Student: Which surface of the target does this nanobody cover?

Tutor: The target is [ribosomal protein bS18]-alanine N-acetyltransferase from Rhodobacterales. The nanobody covers several strands, nearby loops and part of a helix, a surface mixing charged, aromatic and aliphatic side chains. All the structures and binding effects here come from computation, not measurement.

Student: The target sequence is: MTPAALAALHTLCFKTPRPWSEEEFAAFQQSAGVFLCARDAGFALGRIMLDEAELLTIAVDPDRQRAGHGRQLMHAYEAEARIRGATTSFLEVSAENDAARALYESCGYAQVGRRRGYYRSPDGKRIDALVFSRRLDTSSPRDGVASAAS

The starting binder is: QVQLVESGGGLVQPGGSLRLSCVASGFTFSPDVRWYMGWFRQAPGKEREGLSLIGLDDDGRTSYSDSVKGRFTISRDNAKNTVYLQMNSLKPEDTAVYYCVAERQNGYSLYRYWGQGTQVTVSS

Co-folded model of the target and the binder:
Amino acid sequence: MTPAALAALHTLCFKTPRPWSEEEFAAFQQSAGVFLCARDAGFALGRIMLDEAELLTIAVDPDRQRAGHGRQLMHAYEAEARIRGATTSFLEVSAENDAARALYESCGYAQVGRRRGYYRSPDGKRIDALVFSRRLDTSSPRDGVASAAS
Amino acid sequence: QVQLVESGGGLVQPGGSLRLSCVASGFTFSPDVRWYMGWFRQAPGKEREGLSLIGLDDDGRTSYSDSVKGRFTISRDNAKNTVYLQMNSLKPEDTAVYYCVAERQNGYSLYRYWGQGTQVTVSS
Repeated sequence: MTPAALAALHTLCFKTPRPWSEEEFAAFQQSAGVFLCARDAGFALGRIMLDEAELLTIAVDPDRQRAGHGRQLMHAYEAEARIRGATTSFLEVSAENDAARALYESCGYAQVGRRRGYYRSPDGKRIDALVFSRRLDTSSPRDGVASAAS
Repeated sequence: QVQLVESGGGLVQPGGSLRLSCVASGFTFSPDVRWYMGWFRQAPGKEREGLSLIGLDDDGRTSYSDSVKGRFTISRDNAKNTVYLQMNSLKPEDTAVYYCVAERQNGYSLYRYWGQGTQVTVSS
């Protein structure tokens, strides 16, 4: 997906924090260690720093949201992060984004921190970010299905 | 504002080594901003390529592109506001202008400050 396509989808999904611009996606994609996992209904953007992956953002087309698209993107991101040597994944999410928090919890993430006033809403209100983390050196959901047969 | 000055480029034979330096100033640190420093390069006729980053606000975590991982090492000296790129096992395809970069990231955007660039030429 092009930076323009990423920004277009991101705009459909985000209000607070504000959606990323095309220029911001282009800048991130040029950064060392950044990778994109794209599917038909959306994308996940990650970055590897040493043995830690950060999920920078994830977006699913709201007109194509069904059960499982967000989880599929998370699994793809985590699989790629493991290939790149990550043993831990973390992310930052608005304290007010209940749907995203539920997705991450369903994927095995747990809250490990909070950044006060990290995000700014369009009206200038400060909103906390929650820091979520998961170990990637355990079985993945796909690996977990295979491991359950052993 | 943010200013970045590179040095250490030059001509080197294949298999050789170079060490680039970047002296930085003008950072404004705050709890809602993360700063990274690192290196990009641009070979003739190619797009700029991010090579390595090192974090300034945390325990100095590093990131590398696949093209240089294992050959290049980024390090910092916070007392001198300086970041280094040790480049080993240089190949002709490493010939490029190398740019020091500072990345300012908040929770949803990234901005880059660029140095002037220093030429690295790998040729026998």

Numbering runs sequentially along each chain, with no antibody scheme. The first design changes the binder's Gly55 to Ser and Arg61 to His, both in CDR2. Gly55 has no lasting contact, while Arg61 rests against target Met49 and forms a salt bridge with Glu52. What happens?

Tutor: It is predicted to bind better and becomes the template, the design that further mutations build on. His61 hydrogen-bonds to target Glu52, and Ser55 has no regular partner. The binder shifts, losing backbone hydrogen bonds to target Gln30 and Leu50 while bringing its Arg34 against target Arg115 and Tyr118. The new seating may help, but this design cannot separate the two mutations.

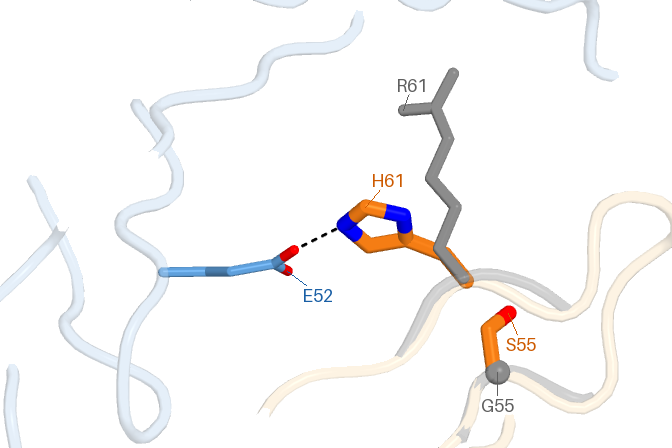
Arg61 to His and Gly55 to Ser, with target Glu52 and the old binder laid onto the new pose (old side chains gray, new orange, target residues blue). Only one of the repeated predictions is pictured each time, with dashes for its possible hydrogen bonds; a bond that most other predictions lack is treated as absent in the text.

Student: Next come Arg34 to Gln in CDR1 and Leu110 to Val in CDR3. Besides those contacts, Arg34 forms salt bridges with target Glu54 and Glu92, and Leu110 leans on target Arg47.

Tutor: Computed binding goes down sharply, so the template stays. No reliable placement emerges. Glutamine lacks the charge to pair with two acids, and valine has less reach than leucine; either could contribute.

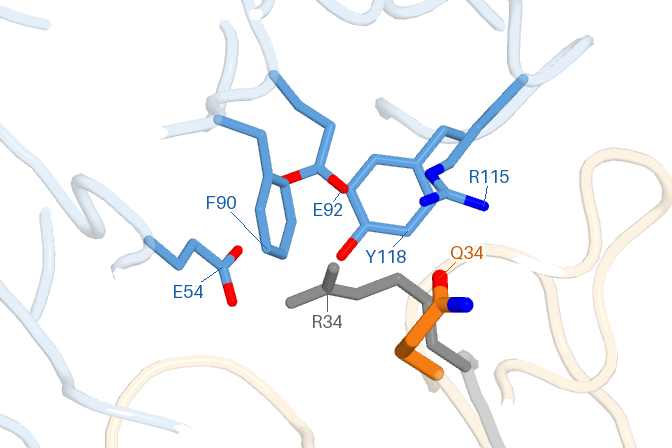
Arg34 to Gln, laid onto the earlier pose, near target Glu54, Glu92, Arg115 and Tyr118.

Student: What about Ser109 to Tyr in CDR3? The serine only grazes target Phe28.

Tutor: That design is predicted to bind worse. The tyrosine lies against target Glu24, but binder His61 loses its packing with target Glu52. A bulky group beside the helix may disturb the fit elsewhere.

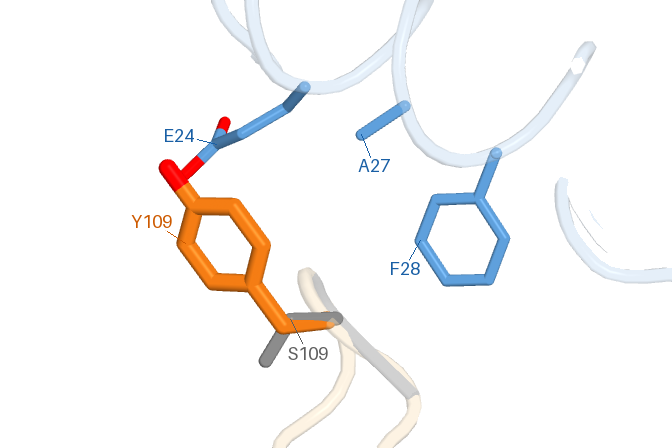
Ser109 to Tyr beside target Glu24, Ala27 and Phe28.

Student: And Tyr36 to Ala with Tyr108 to Val? In CDR1, Tyr36 touches target Met49. In CDR3, Tyr108 lies against target Arg18, Trp20 and Glu24 and hydrogen-bonds to the backbone of that arginine.

Tutor: The pair is predicted to bind far worse, with no dependable pose. Valine probably cannot cover the patch that the ring at 108 spans, and it has no hydroxyl, though the blame cannot be divided between the mutations.

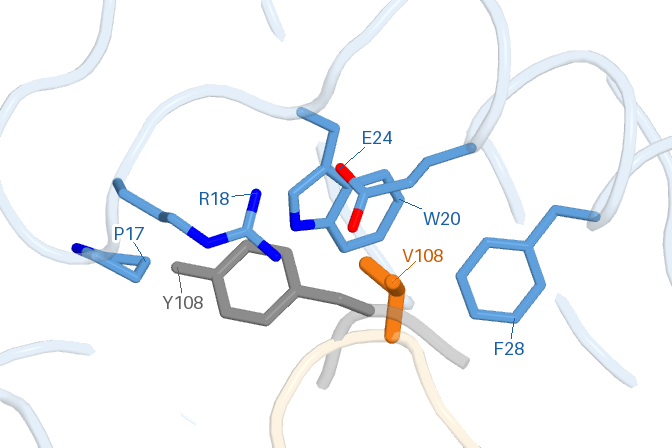
Tyr108 to Val among target Arg18, Trp20 and Glu24.

Student: The binder's Glu103, in CDR3, forms a salt bridge with target Arg47. How does Glu103 to Arg fare?

Tutor: Computed binding goes far down, and the binder's position becomes uncertain. Replacing an attraction with a longer, positive side chain facing another arginine is the likely cause.

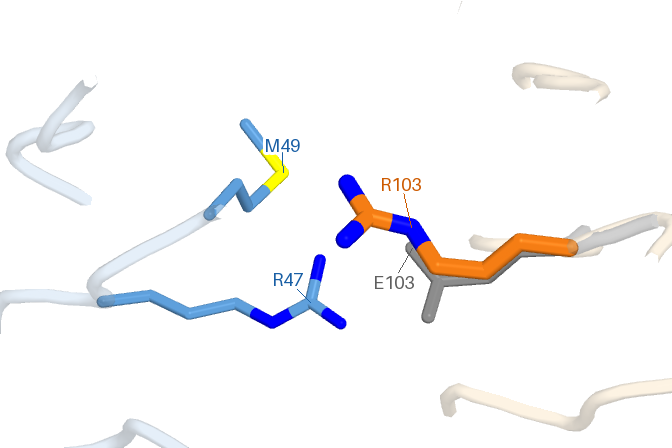
Glu103 to Arg, laid onto the earlier pose, with target Arg47 and Met49.

Student: Then Tyr36 to Arg alone, replacing the ring that touches target Met49?

Tutor: This is predicted to bind better and becomes the template. Arg36 sits near the like charge of target Arg47, binder Leu53 gains contact with target Met49, and binder Arg34 loses its hydrogen bond to target Tyr118. Those contacts do not readily explain the gain, though the target's nearby Glu52 and Glu54 may welcome a positive charge.

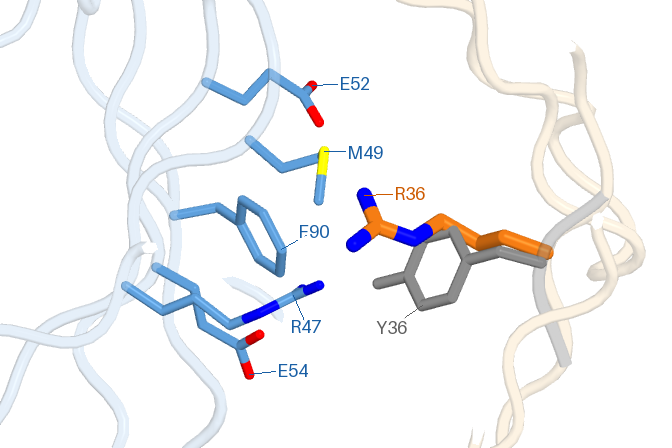
Tyr36 to Arg near target Arg47, Met49, Glu52 and Glu54.

Student: Binder Ser109 still just brushes target Phe28. What does Ser109 to Met do?

Tutor: Computed binding goes down. Methionine makes no more of that contact, while the binder loses Glu103's salt bridge and Gly107's backbone hydrogen bond to target Trp20. As with tyrosine, extra bulk here seems to unsettle other contacts.

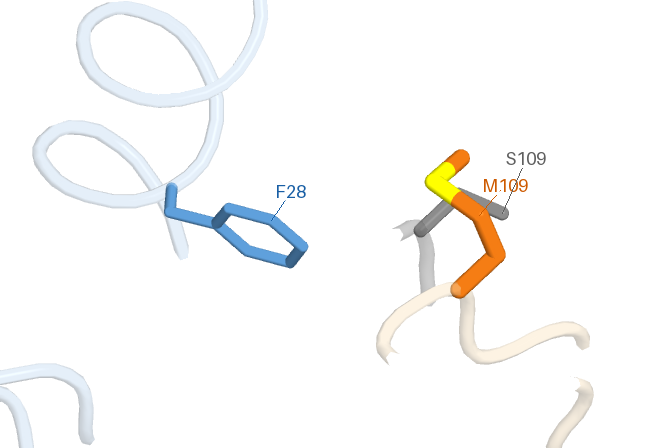
Ser109 to Met next to target Phe28.

Student: Now Leu53 to Phe with Tyr108 to Glu. Leu53, in CDR2, touches target Met49 and Leu50, and Tyr108 still covers the patch around target Trp20.

Tutor: Together they are predicted to bind much worse. Phe53 keeps only target Met49. Glu108 forms a salt bridge with target Arg18 and touches Trp20 and Phe28, but the hydrogen bond to the backbone is gone. An ion pair may be a poor substitute for the ring, although Phe53 could also be responsible.

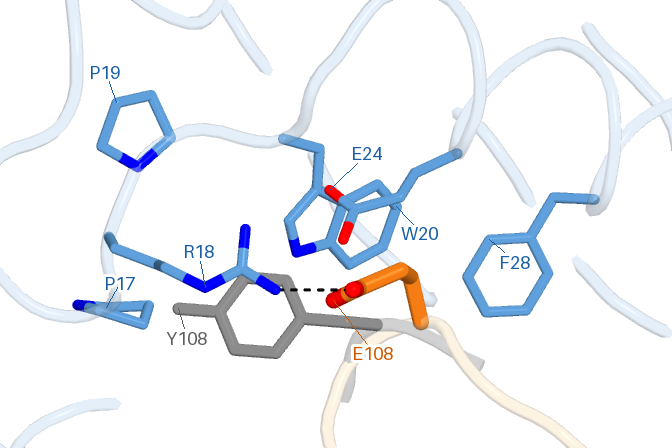
Tyr108 to Glu with target Arg18, Trp20, Glu24 and Phe28.

Student: Glu103 to Asp keeps the charge that pairs with target Arg47. What is the result?

Tutor: Computed binding goes down steeply. Asp103 merely skims target Met49 and makes no salt bridge. Being one carbon shorter, it probably cannot deliver its charge to the same spot.

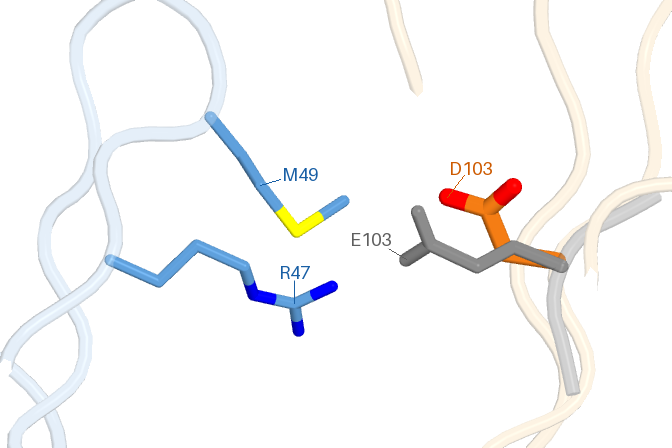
Glu103 to Asp beside target Arg47 and Met49.

Student: In CDR3, Arg112 lies close to the positive target Arg47. What about Arg112 to Asp?

Tutor: It is predicted to bind worse. Asp112 finds no stable partner, so the apparent repulsion disappears without a salt bridge taking its place. The contacts leave this loss unexplained.

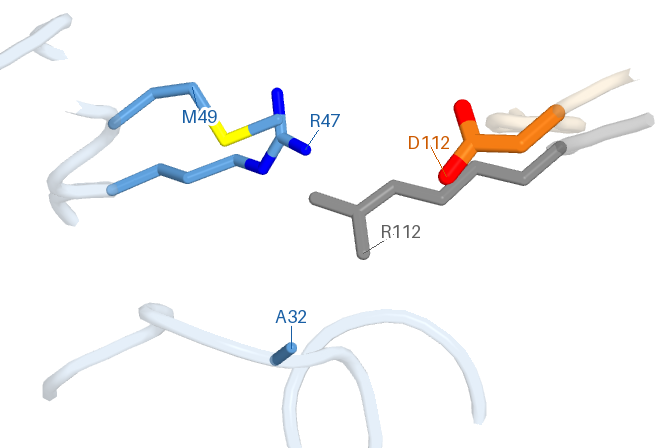
Arg112 to Asp with target Ala32, Arg47 and Met49.

Student: And Pro31 to Asp in CDR1? The proline lightly touches target Arg116, Gly117, Tyr118 and Arg126.

Tutor: Computed binding goes down, despite new salt bridges from Asp31 to target Arg126 and from binder Arg36 to target Glu54. Proline restricts the backbone, and that may be worth more to this loop than the added pairs.

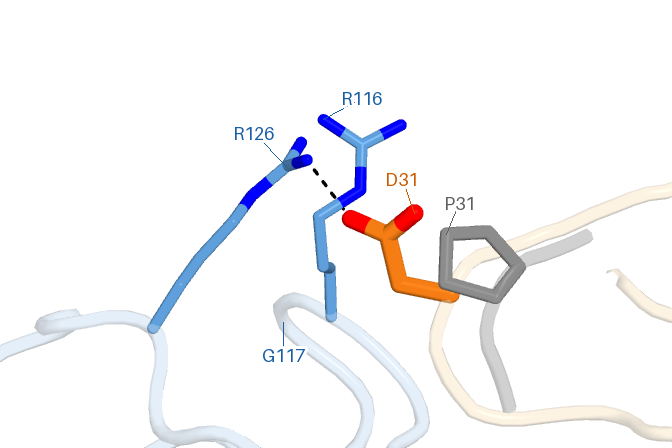
Pro31 to Asp near target Arg116, Gly117 and Arg126.

Student: Next is Arg34 to Tyr. The arginine bridges target Glu54 and Glu92 and lies against Arg115.

Tutor: This one is predicted to bind worse. Tyr34 touches and hydrogen-bonds to target Arg115, but pairs with neither acid. Although binder Arg36 picks up target Glu54, the two glutamates appear to favor a positive charge at 34.

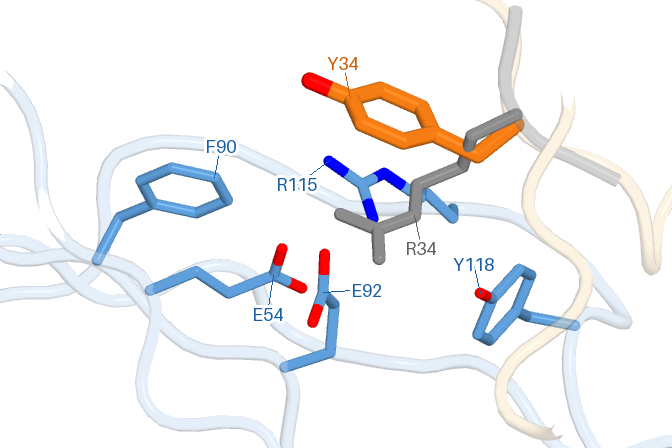
Arg34 to Tyr among target Glu54, Glu92, Arg115 and Tyr118.

Student: What of His61 to Lys with Tyr108 to Asp? His61 hydrogen-bonds to target Glu52, and Tyr108 meets target Arg18, Trp20 and Glu24.

Tutor: Computed binding goes down a long way, leaving no trustworthy pose. Every design that replaces Tyr108 has fared badly, suggesting that the ring matters, but each carries a second mutation.

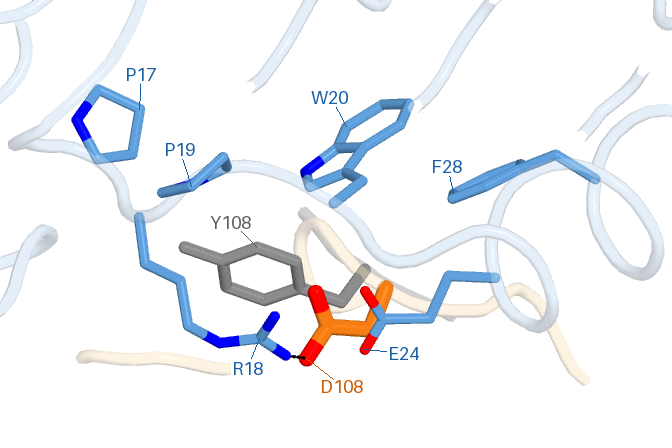
Tyr108 to Asp near target Arg18, Trp20 and Glu24.

Student: Asp32, in CDR1, makes only glancing contact with target Tyr118. How about Asp32 to Arg?

Tutor: The design is predicted to bind worse. Arg32 settles against that tyrosine but also approaches target Arg126, and repulsion may outweigh the added packing.

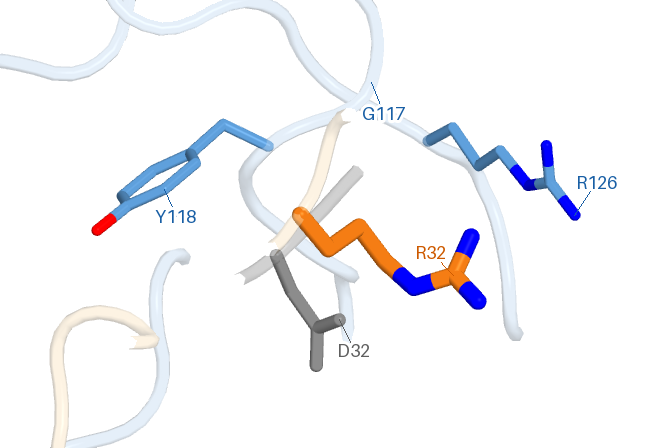
Asp32 to Arg with target Gly117, Tyr118 and Arg126.

Student: And Pro31 to Leu, where the proline skims target Gly117 and its neighbors?

Tutor: Computed binding goes down heavily. Leu31 rests on that glycine, while CDR3 loses its salt bridge to target Arg47 and hydrogen bonds to Trp20 and Arg18. Both replacements suggest that proline's shape helps seat the binder.

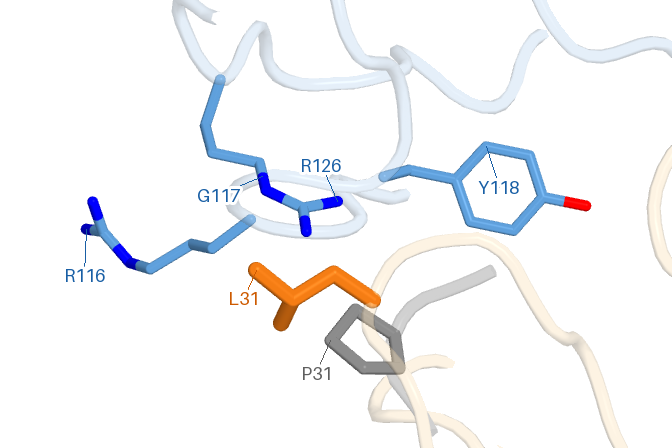
Pro31 to Leu beside target Arg116, Gly117, Tyr118 and Arg126.

Student: In CDR3, Gly107 hydrogen-bonds through its backbone to target Trp20. What follows from Gly107 to Pro?

Tutor: Computed binding goes up, making this the template. Pro107 keeps that bond and adds packing against target Tyr118 and Tyr119. Its ring offers the aromatics a nonpolar surface that glycine lacks, and it may also stiffen the loop.

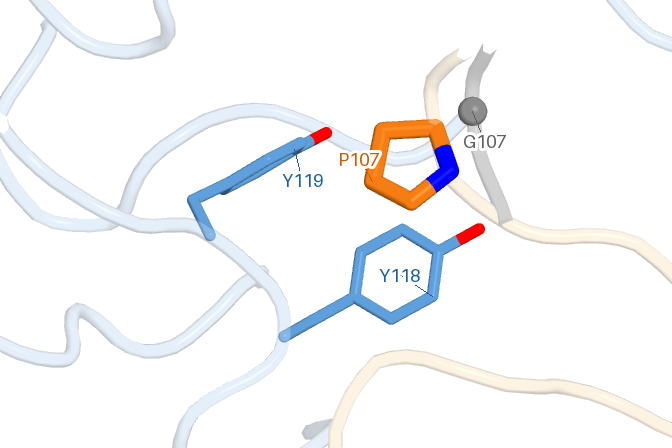
Gly107 to Pro with target Tyr118 and Tyr119.

Student: His61 to Arg restores the starting residue, in place of the histidine that hydrogen-bonds to target Glu52. What happens?

Tutor: Computed binding is essentially unchanged, and the template keeps histidine. Arg61 forms a salt bridge with target Glu52 and touches Phe90, but nears the positive Arg115. These effects may cancel, so either residue seems to serve in this setting.

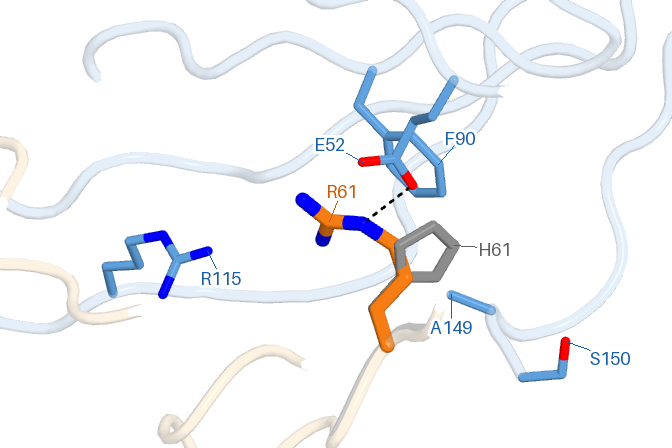
His61 to Arg near target Glu52, Phe90 and Arg115.

Student: What about Glu103 to Met with Pro107 to Arg? Glu103 pairs with target Arg47, and Pro107 contacts target Trp20, Tyr118 and Tyr119.

Tutor: It is predicted to bind about equally well, so the template stands. Met103 lies against target Met49, Arg107 against target Pro17 and Tyr119, and binder Gln105 now hydrogen-bonds to target Arg47. These contacts may compensate for the lost ones, though neither mutation's separate effect is known.

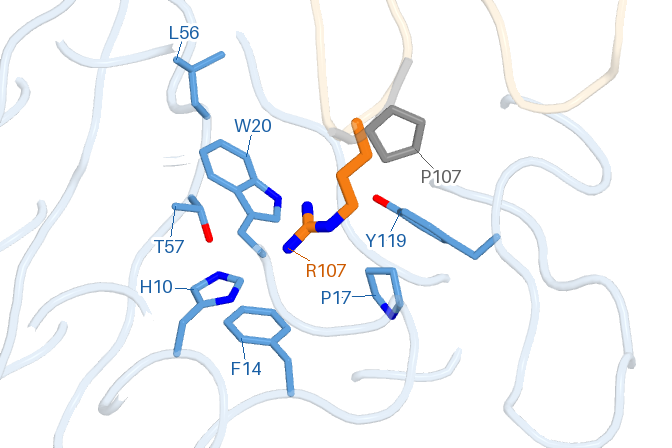
Pro107 to Arg among target Pro17, Trp20 and Tyr119.

Student: Which design ranks best overall?

Tutor: The one carrying Tyr36 to Arg, Gly55 to Ser, Arg61 to His and Gly107 to Pro. It is predicted to bind far better than the start, with a confidently modelled interface.

Its sequence is: QVQLVESGGGLVQPGGSLRLSCVASGFTFSPDVRWRMGWFRQAPGKEREGLSLISLDDDGHTSYSDSVKGRFTISRDNAKNTVYLQMNSLKPEDTAVYYCVAERQNPYSLYRYWGQGTQVTVSS

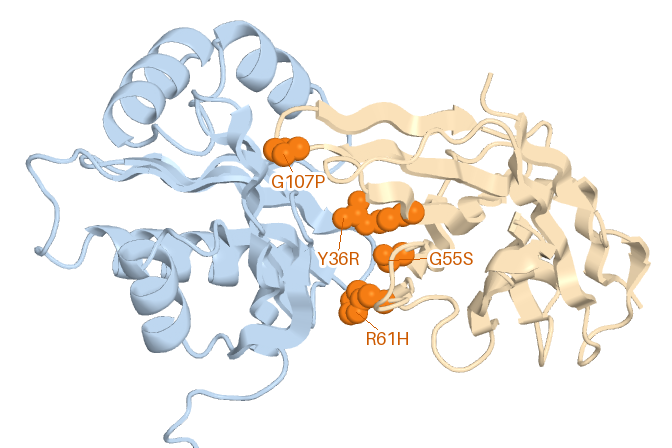
The whole final complex, with the target pale blue, the binder pale orange and side chains that differ from the start as orange spheres.

Student: So what does this target want from a binder?

Tutor: Over the strands, the predictions favor well-placed charges: binder Arg34 pairing with target Glu54 and Glu92, binder Arg36 reaching target Glu54 and Met49, and histidine or arginine at 61 meeting target Glu52. Glutamate at 103 suits target Arg47, though methionine is tolerated alongside arginine at 107. In the final model, binder Asp57 and Lys69 also pair with target Arg115 and Asp51, respectively.

Around the edges, they favor rings: proline at 31 by target Gly117, proline at 107 against target Tyr118 and Tyr119, and probably tyrosine at 108 over target Arg18 and Trp20. They disfavor bulk at binder position 109, aspartate or arginine at 103, arginine at 32, aspartate at 112, and replacing Pro31 or Arg34. An extra salt bridge alone does not ensure better predicted binding.